Designing a minibinder for endoribonuclease YbeY

A helix-borne tyrosine marks this site on YbeY from Erysipelotrichaceae, beside strands carrying phenylalanines and a cluster of aspartates. Our binder has 94 residues. Every structure and binding outcome here is computed from models of the complex, and none is measured.

Target: MALIINNDVNFDYDFKELFNEVIKITMLKLKLEQDYDLSVSFIDDKQIRVINRDYRHIDKSTDVISFAMLDSQDFVVQDNSDLDLGDIFISVETANKQAKALNQSVNREILFLFIHGLLHLLGYDHQKEEAEKVMIQLQEEILNEVIKKDYFEI

Starting binder: QVYIFENFFARRKGNSLLILVPKSQAEDLVAEIAEIAEKQNVEALRIPLSDLRFLGGEDPVENPNFGRVKLSQKPSSDGAVRVRVTFPDLDEDQ

Predicted structure:
Amino acid sequence: MALIINNDVNFDYDFKELFNEVIKITMLKLKLEQDYDLSVSFIDDKQIRVINRDYRHIDKSTDVISFAMLDSQDFVVQDNSDLDLGDIFISVETANKQAKALNQSVNREILFLFIHGLLHLLGYDHQKEEAEKVMIQLQEEILNEVIKKDYFEI
Amino acid sequence: QVYIFENFFARRKGNSLLILVPKSQAEDLVAEIAEIAEKQNVEALRIPLSDLRFLGGEDPVENPNFGRVKLSQKPSSDGAVRVRVTFPDLDEDQ
């Protein structure tokens, strides 16, 4: 079981195929093994606010939250079985608002949020200015590479 | 006892449940499961799996006879604890 997507019934877009391609591209760039499990859940602002409050002690909604399974020191798979990256939660409401504000499709914004969450699962952070710059650059590289594949109509 | 399941998230993996729990609630959850598992050494474990929010796939088998239960947990810096509940007597396909 590689990728699980929850609450995708309201989309007429195939995010499973898109996100699998993103994972493939990302793992190749990082020179990591490709056999991982992870979950993605599409939720609303109310639900993500509760997660943010209860887990992170921040009583506000946000666009994406991810919970890594991997420790930050070990990205190399030591055991080929049962490797879990973790879980990603995306607020569809915030994605819609941000897409409108950026004059972009909601599908492109969801793609961006997924890449952000995925890099967090893989040990990237944005707490320091220099780490943030590296993460953002990588996010843009992955995003641009996926978009070039005309197969995905973003 | 009162379980707080609204914001607990579970994935099934083989004969295990992987439960994502806020750090502040992890000790209570582990203690509750351990108490249930200790009683299971005599009787079947009845964890109400329908009370967990499952992240992906089909619903697990509801309220099976589990036999013994093994617990482990791994804290995380992101405010979460992962609790693994392994049912050694349960087939991985169940």

Mutated residues are always the binder's, and the partners they touch are the target's. Each mutant is built on and compared with the current lead, initially the starting binder.

1. Pro22 rests against target Asp54 and Tyr55, Val21 grazes Tyr55, and Arg12 has no steady partner. Does Arg12Lys with Val21Ile and Pro22Gly represent an improvement in binding? Prediction: no, a large regression. The model cannot place the mutant reliably. Glycine may loosen the strand beside Tyr55, though the mutations cannot be separated.

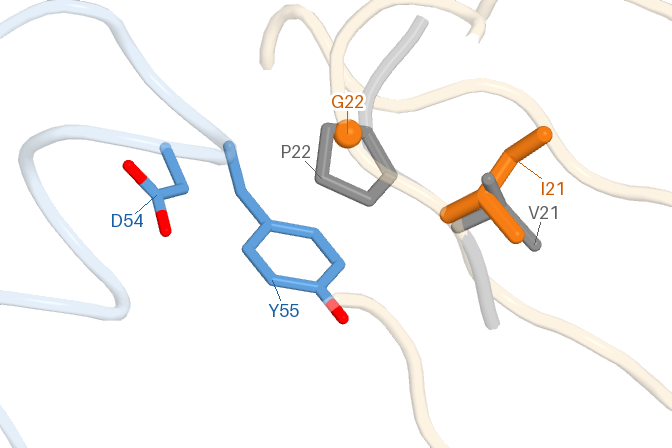
Pro22Gly and Val21Ile near Asp54 and Tyr55, with old side chains gray, new ones orange and target residues blue. Throughout, dashed lines are the polar contacts of just the one model drawn; some don't hold up in repeat predictions, and the text doesn't count them.

2. Asn7 and Leu20 make backbone hydrogen bonds to target Tyr55, Leu20 also lies against Tyr55 and Phe67, and Ser76 brushes Ala68. If we swap in Asn7Phe, Leu20Pro and Ser76Thr, does the binder hold on differently? Prediction: yes, it loses hold badly. No dependable complex emerges. Proline suits strands poorly and could disturb the bonding to Tyr55.

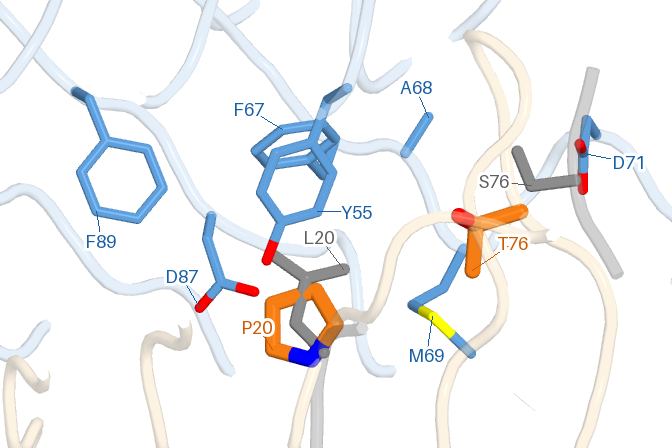
Leu20Pro and Ser76Thr with target Tyr55, Phe67 and Ala68.

3. Arg11 forms salt bridges with target Asp84 and Asp87, Arg82 pairs with Asp87 and touches Met69, and Lys74 skims Met69 and Asp71. True or false: Arg11Pro, Lys74Ser and Arg82Asp would favor binding. Prediction: false; they would strongly disfavor it. The binder's position becomes uncertain, plausibly because positive charges are removed and a negative one added opposite an acidic patch.

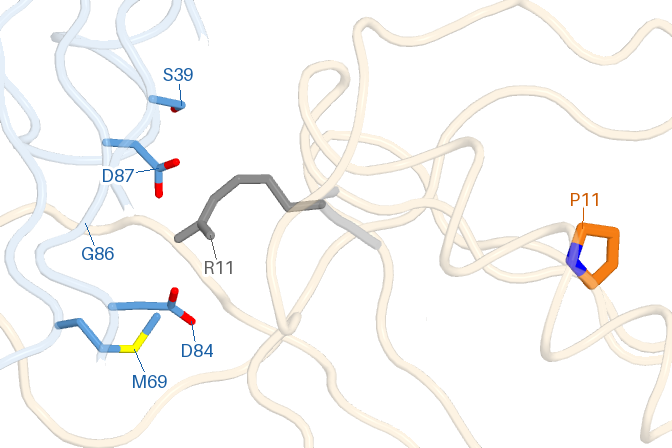
Arg11Pro, laid onto the earlier design's pose, near target Asp84 and Asp87.

4. Phe9 nestles among target Ile51, Tyr55 and Phe89, Leu20 meets Tyr55 and Phe67, and Arg12 is unengaged. Which way do Phe9Tyr, Arg12Tyr and Leu20Met shift affinity? Prediction: downward; affinity likely drops. The binder shifts, and Tyr9 gains Phe67 and a hydrogen bond to Asp87 but leaves Ile51. Met20 keeps only its backbone bond, and Arg82 loses its salt bridge. The new polar contact apparently fails to repay these losses.

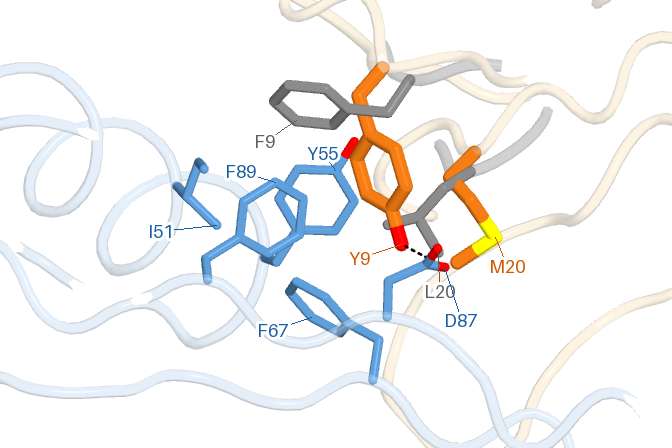
Phe9Tyr and Leu20Met among target Ile51, Tyr55, Phe67, Asp87 and Phe89.

5. Phe9 and Leu20 both lean on target Tyr55, while Leu55 has no lasting contact. Do Phe9Tyr, Leu20Phe and Leu55Val strengthen binding? Prediction: no, it gets much weaker. No trustworthy arrangement is found. Enlarging both residues beside Tyr55 may crowd it.

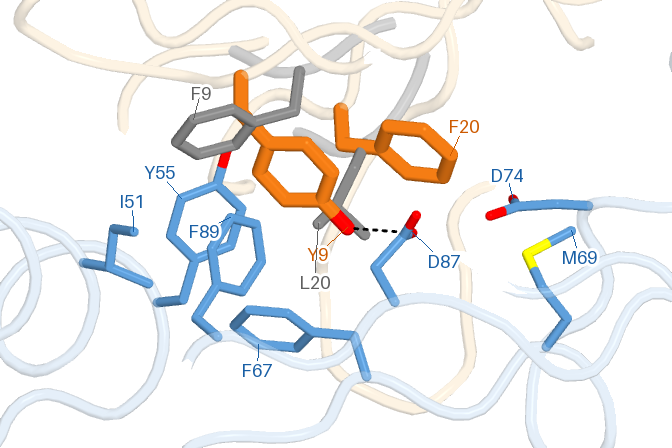
Phe9Tyr and Leu20Phe near target Tyr55, Phe67 and Phe89.

6. Phe9 covers target Ile51, Tyr55 and Phe89, Val21 just reaches Tyr55, and Phe54 has no steady partner. Are Phe9Val, Val21Tyr and Phe54Asn an improvement? Prediction: no, a severe regression. The model settles on no clear placement. Valine is probably too short to span the phenylalanine's hydrophobic patch.

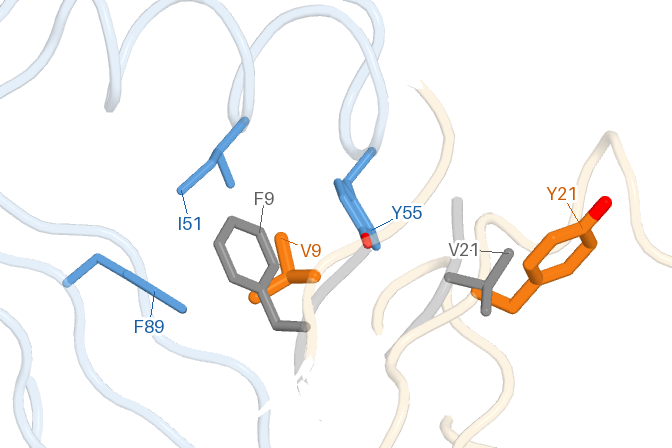
Phe9Val and Val21Tyr near target Ile51, Tyr55 and Phe89.

7. Phe9 and Leu20 still engage the target's aromatic rings, and Leu55 is uninvolved. With Phe9Tyr, Leu20Met and Leu55Ala, does the grip change? Prediction: yes, it loosens greatly. The docking is unreliable. Mutant 4 shared the first two mutations and suffered less, so shortening Leu55 may add harm, although that mutant also carried Arg12Tyr.

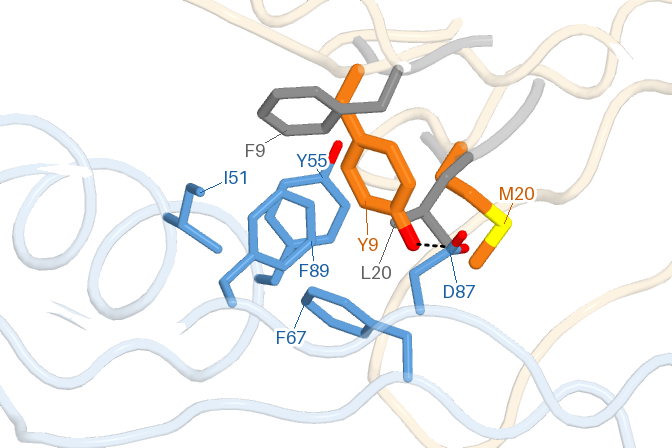
Phe9Tyr and Leu20Met near target Ile51, Tyr55 and Phe67.

8. Asp78 touches target Phe67, Ala80 sits against Tyr55 and Phe67, and Arg82 meets Met69 and pairs with Asp87. True or false: Asp78Ala, Ala80Gly and Arg82Tyr would favor binding. Prediction: true, and this becomes the current lead. Tyr82 lies against Phe67, Met69 and Asp87, hydrogen bonding to the Phe67 and Asp87 backbones and the Asp87 side chain. Ala78 adds Arg56, while Gly80 makes only light contact. Binder Lys74 and Arg84 gain salt bridges to target Asp74 and Asp84, which Arg11 releases. Tyrosine seems suited to this mixed greasy and polar surface, but the credit is shared.

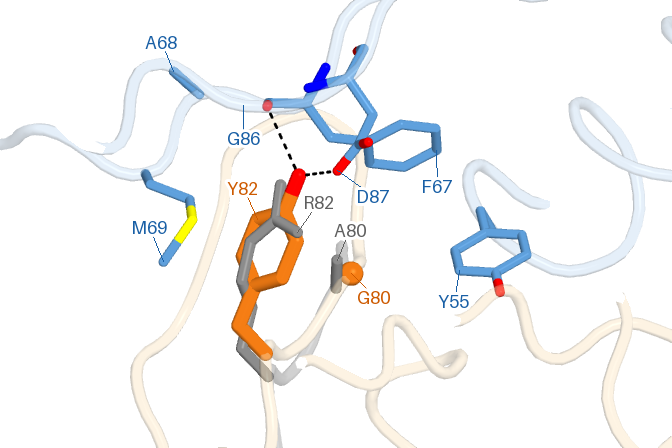
Arg82Tyr and Ala80Gly with target Tyr55, Phe67, Met69 and Asp87.

9. Lys74 now bonds to the target's Met69 backbone and pairs with Asp71 and Asp74, while Val21 grazes Tyr55. Which way do Val21Thr and Lys74Gln move affinity? Prediction: neither direction; it is likely unchanged, so the current lead stays. Thr21 still grazes Tyr55, and Gln74 touches Met69 and Asp71 without salt bridges, suggesting those bridges contribute little.

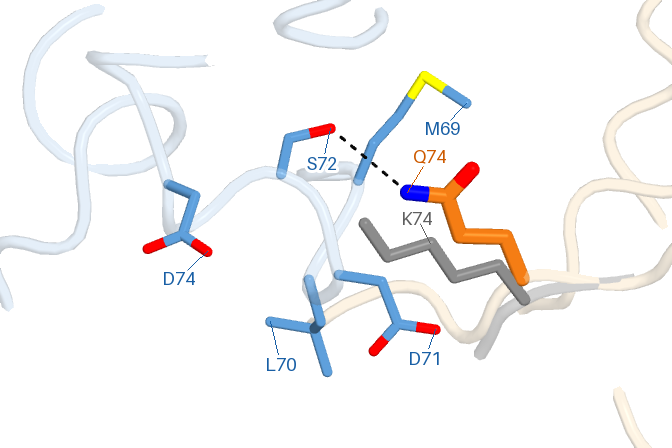
Lys74Gln near target Met69, Asp71 and Asp74.

10. Leu20 contacts target Tyr55 and Phe67, and binder Leu55 now rests on Ser39, Asp87 and Phe89. Do Leu20Tyr and Leu55His strengthen binding? Prediction: no, it weakens sharply. No convincing complex forms. More polar rings may fit poorly where the leucines met aromatic surfaces.

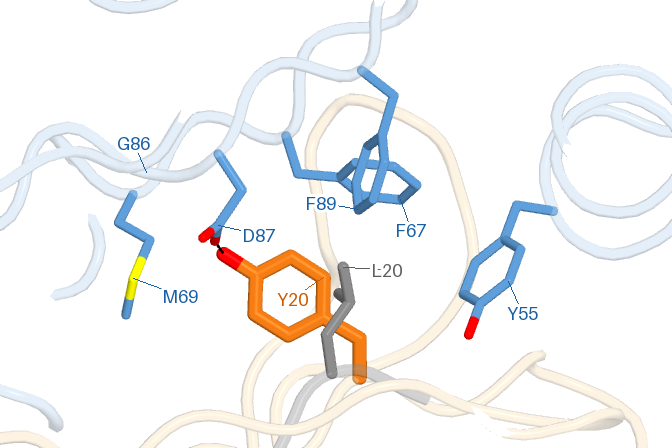
Leu20Tyr near target Tyr55, Phe67 and Asp87.

11. Neither Glu6 nor Val61 steadily touches the target. Do Glu6Lys and Val61Leu represent an improvement? Prediction: yes, an improvement, and both enter the current lead. Neither new residue makes steady contact, though binder Leu55 gains a backbone hydrogen bond to target Asn6. The contacts offer no direct explanation.

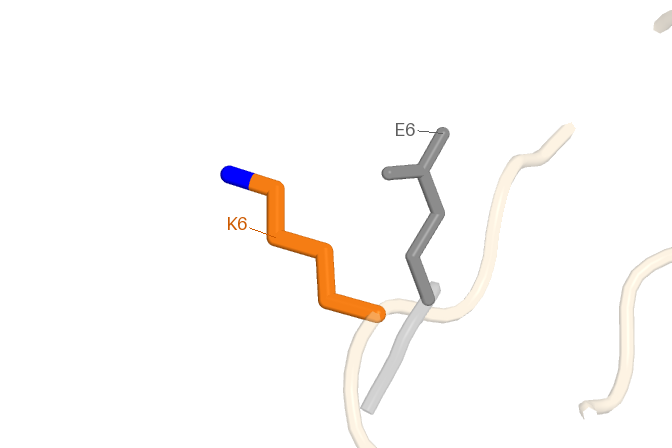
Glu6Lys, with no target residue close enough to be drawn.

12. Arg53 forms a salt bridge with target Asp8, Val21 brushes Tyr55, and Pro48 has no steady partner. If we swap in Val21Thr, Pro48Leu and Arg53Lys, does the hold change? Prediction: yes, it holds on better, and all are carried forward. Thr21 still brushes Tyr55, Leu48 and Lys53 make no lasting contact, and binder Pro22 leaves Asp54. These contacts do not account for the gain.

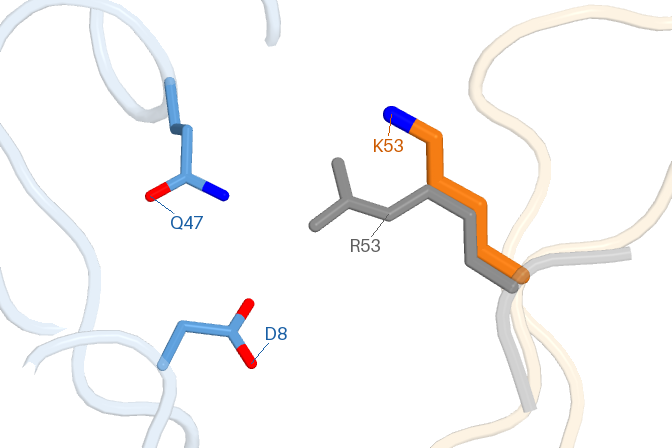
Arg53Lys near target Asp8 and Gln47.

13. Leu20 meets target Tyr55 and Phe67, Leu55 meets Asp87 and Phe89, and Tyr82 spans Phe67, Met69 and Asp87. True or false: Leu20Phe, Leu55Val and Tyr82Arg would favor binding. Prediction: false; they would heavily disfavor it. Phe20 keeps the leucine's partners, but Val55 slips off Asp87 and Phe89. Arg82 pairs with Asp87 yet no longer lies against Phe67, and binder Asn7 loses its bonds to Asp54 and Tyr55. The restored salt bridge seems poor compensation.

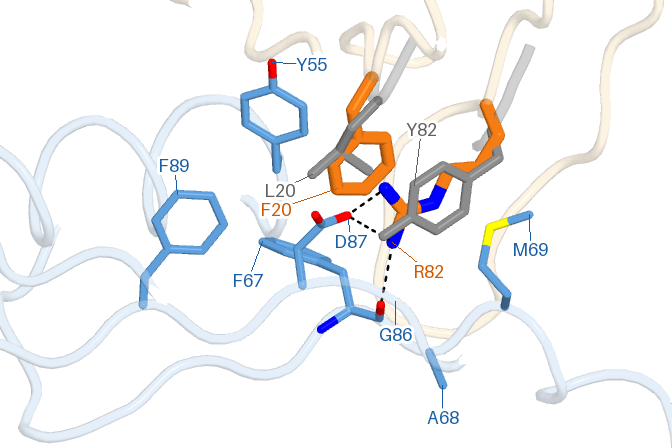
Tyr82Arg and Leu20Phe with target Tyr55, Phe67, Met69 and Asp87.

14. Ala78 touches target Arg56 and Phe67, Thr21 skims Tyr55, and Lys6 is unengaged. In which direction do Lys6Glu, Thr21Val and Ala78Asp shift affinity? Prediction: neither; it is likely unchanged, and the current lead stands. Asp78 keeps both partners and adds a hydrogen bond to His120, while binder Ser77 loses one to Ser66. All these mutations restore starting residues, hinting that the earlier gains arose at other positions.

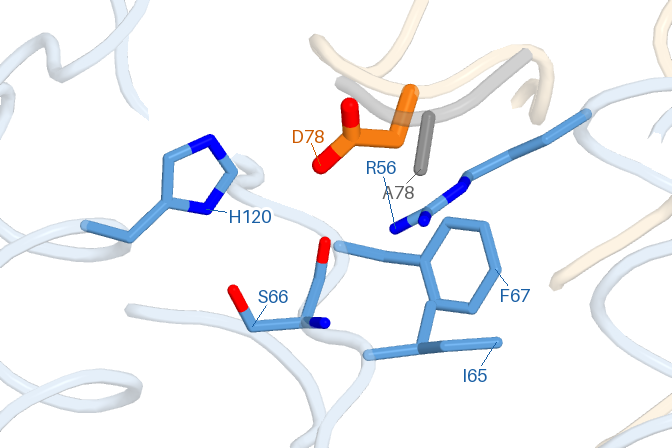
Ala78Asp near target Arg56, Phe67 and His120.

15. Pro22 rests on target Tyr55, Ser77 bonds to the Ser66 and Ala68 backbones, and Gly80 lightly touches Tyr55 and Phe67. Do Pro22Ile, Ser77Glu and Gly80Tyr strengthen binding? Prediction: no, it gets far weaker. Ile22 adds Asp54, and Tyr80 presses on both rings and bonds to the Ala68 backbone. However, Glu77 disengages, and binder Leu18 and Lys74 lose Met69. Extra bulk may pry this edge away.

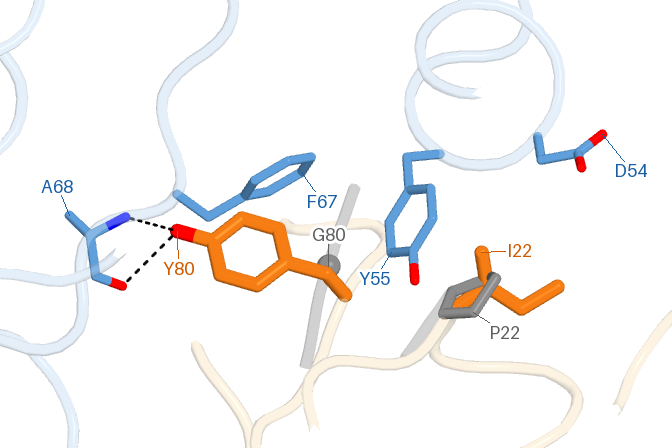
Gly80Tyr and Pro22Ile with target Asp54, Tyr55, Phe67 and Ala68.

16. Phe9 sits among target Ile51, Tyr55 and Phe89, Leu18 touches Met69, and Gly79 grazes Tyr55. Are Phe9Val, Leu18Asn and Gly79Met an improvement? Prediction: no, a major regression. Asn18 adds a hydrogen bond to Asp84 and Met79 brushes Tyr55 and Arg56, but Val9 only just reaches Phe89, and binder Asn7 loses its bonds. As in mutant 6, valine probably leaves the patch underfilled.

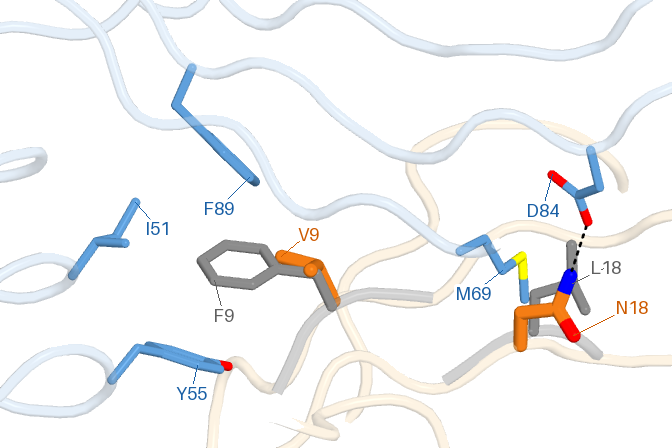
Phe9Val and Leu18Asn near target Ile51, Tyr55, Met69, Asp84 and Phe89.

17. Tyr82 engages target Phe67, Met69 and Asp87, and binder Arg84 pairs with target Asp84. With Tyr82Asp and Arg84Leu, does the binder hold on differently? Prediction: yes, it loses much of its hold. The binder shifts, Asp82 retains only Met69, Leu84 has no steady partner, and Asn7 lets go. Repulsion from target Asp87 would fit both this result and mutant 3.

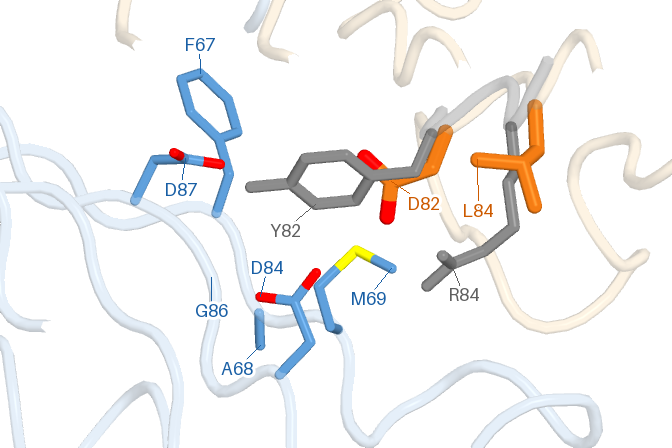
Tyr82Asp and Arg84Leu near target Met69, Asp84 and Asp87.

18. Lys74 bonds to the target's Met69 backbone and pairs with Asp71 and Asp74, while Thr21 skims Tyr55. True or false: Thr21Val and Lys74Tyr would favor binding. Prediction: false; binding would be essentially unaffected, so neither is kept. Tyr74 rests on Met69, and binder Pro75 and Ser77 gain backbone bonds with Leu70 and Ala68, perhaps offsetting the lost salt bridges.

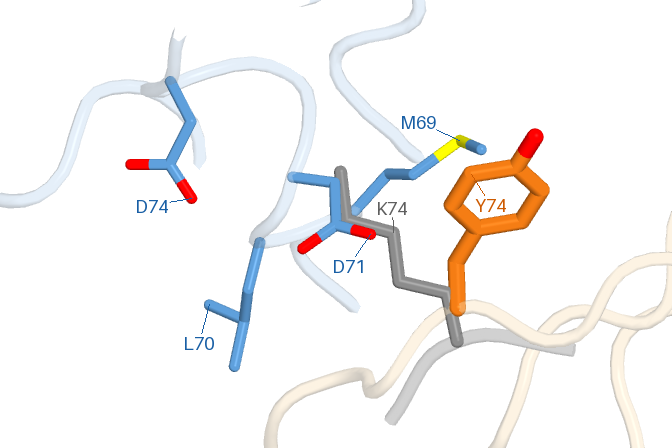
Lys74Tyr near target Met69, Leu70, Asp71 and Asp74.

The best design is mutant 12, predicted to bind far better than the start, with a confidently modelled interface. It carries Glu6Lys, Val21Thr, Pro48Leu, Arg53Lys, Val61Leu, Asp78Ala, Ala80Gly and Arg82Tyr.

Final binder: QVYIFKNFFARRKGNSLLILTPKSQAEDLVAEIAEIAEKQNVEALRILLSDLKFLGGEDPLENPNFGRVKLSQKPSSAGGVYVRVTFPDLDEDQ

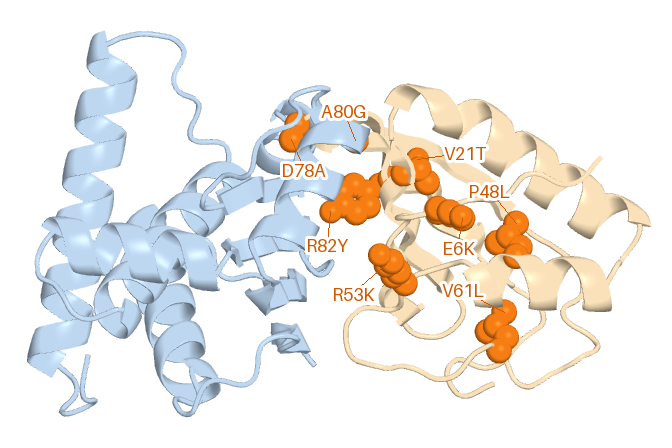
The whole final complex, target pale blue and binder pale orange, with side chains that differ from the start as orange spheres.

What, then, does this target want? The predictions favor covering its Ile51, Tyr55, Phe67 and Phe89 with the binder's Phe9, Leu20 and Leu55, while Asn7 hydrogen bonds to target Asp54 and Tyr55. They favor tyrosine at binder position 82, combining packing with hydrogen bonds around target Phe67 and Asp87. Positive side chains at binder positions 11, 13 and 84 complement target Asp87, Asp37 and Asp84, and small residues at 77 and 80 appear to suit the strand edge. Binder positions 21, 74 and 78 tolerate some variety.

The predictions argue against shrinking or hydroxylating the binder's Phe9, replacing its Leu20 or Leu55, putting proline into its contact strands, or placing an acid at position 82. Because mutations always came in groups, each of these preferences remains an inference.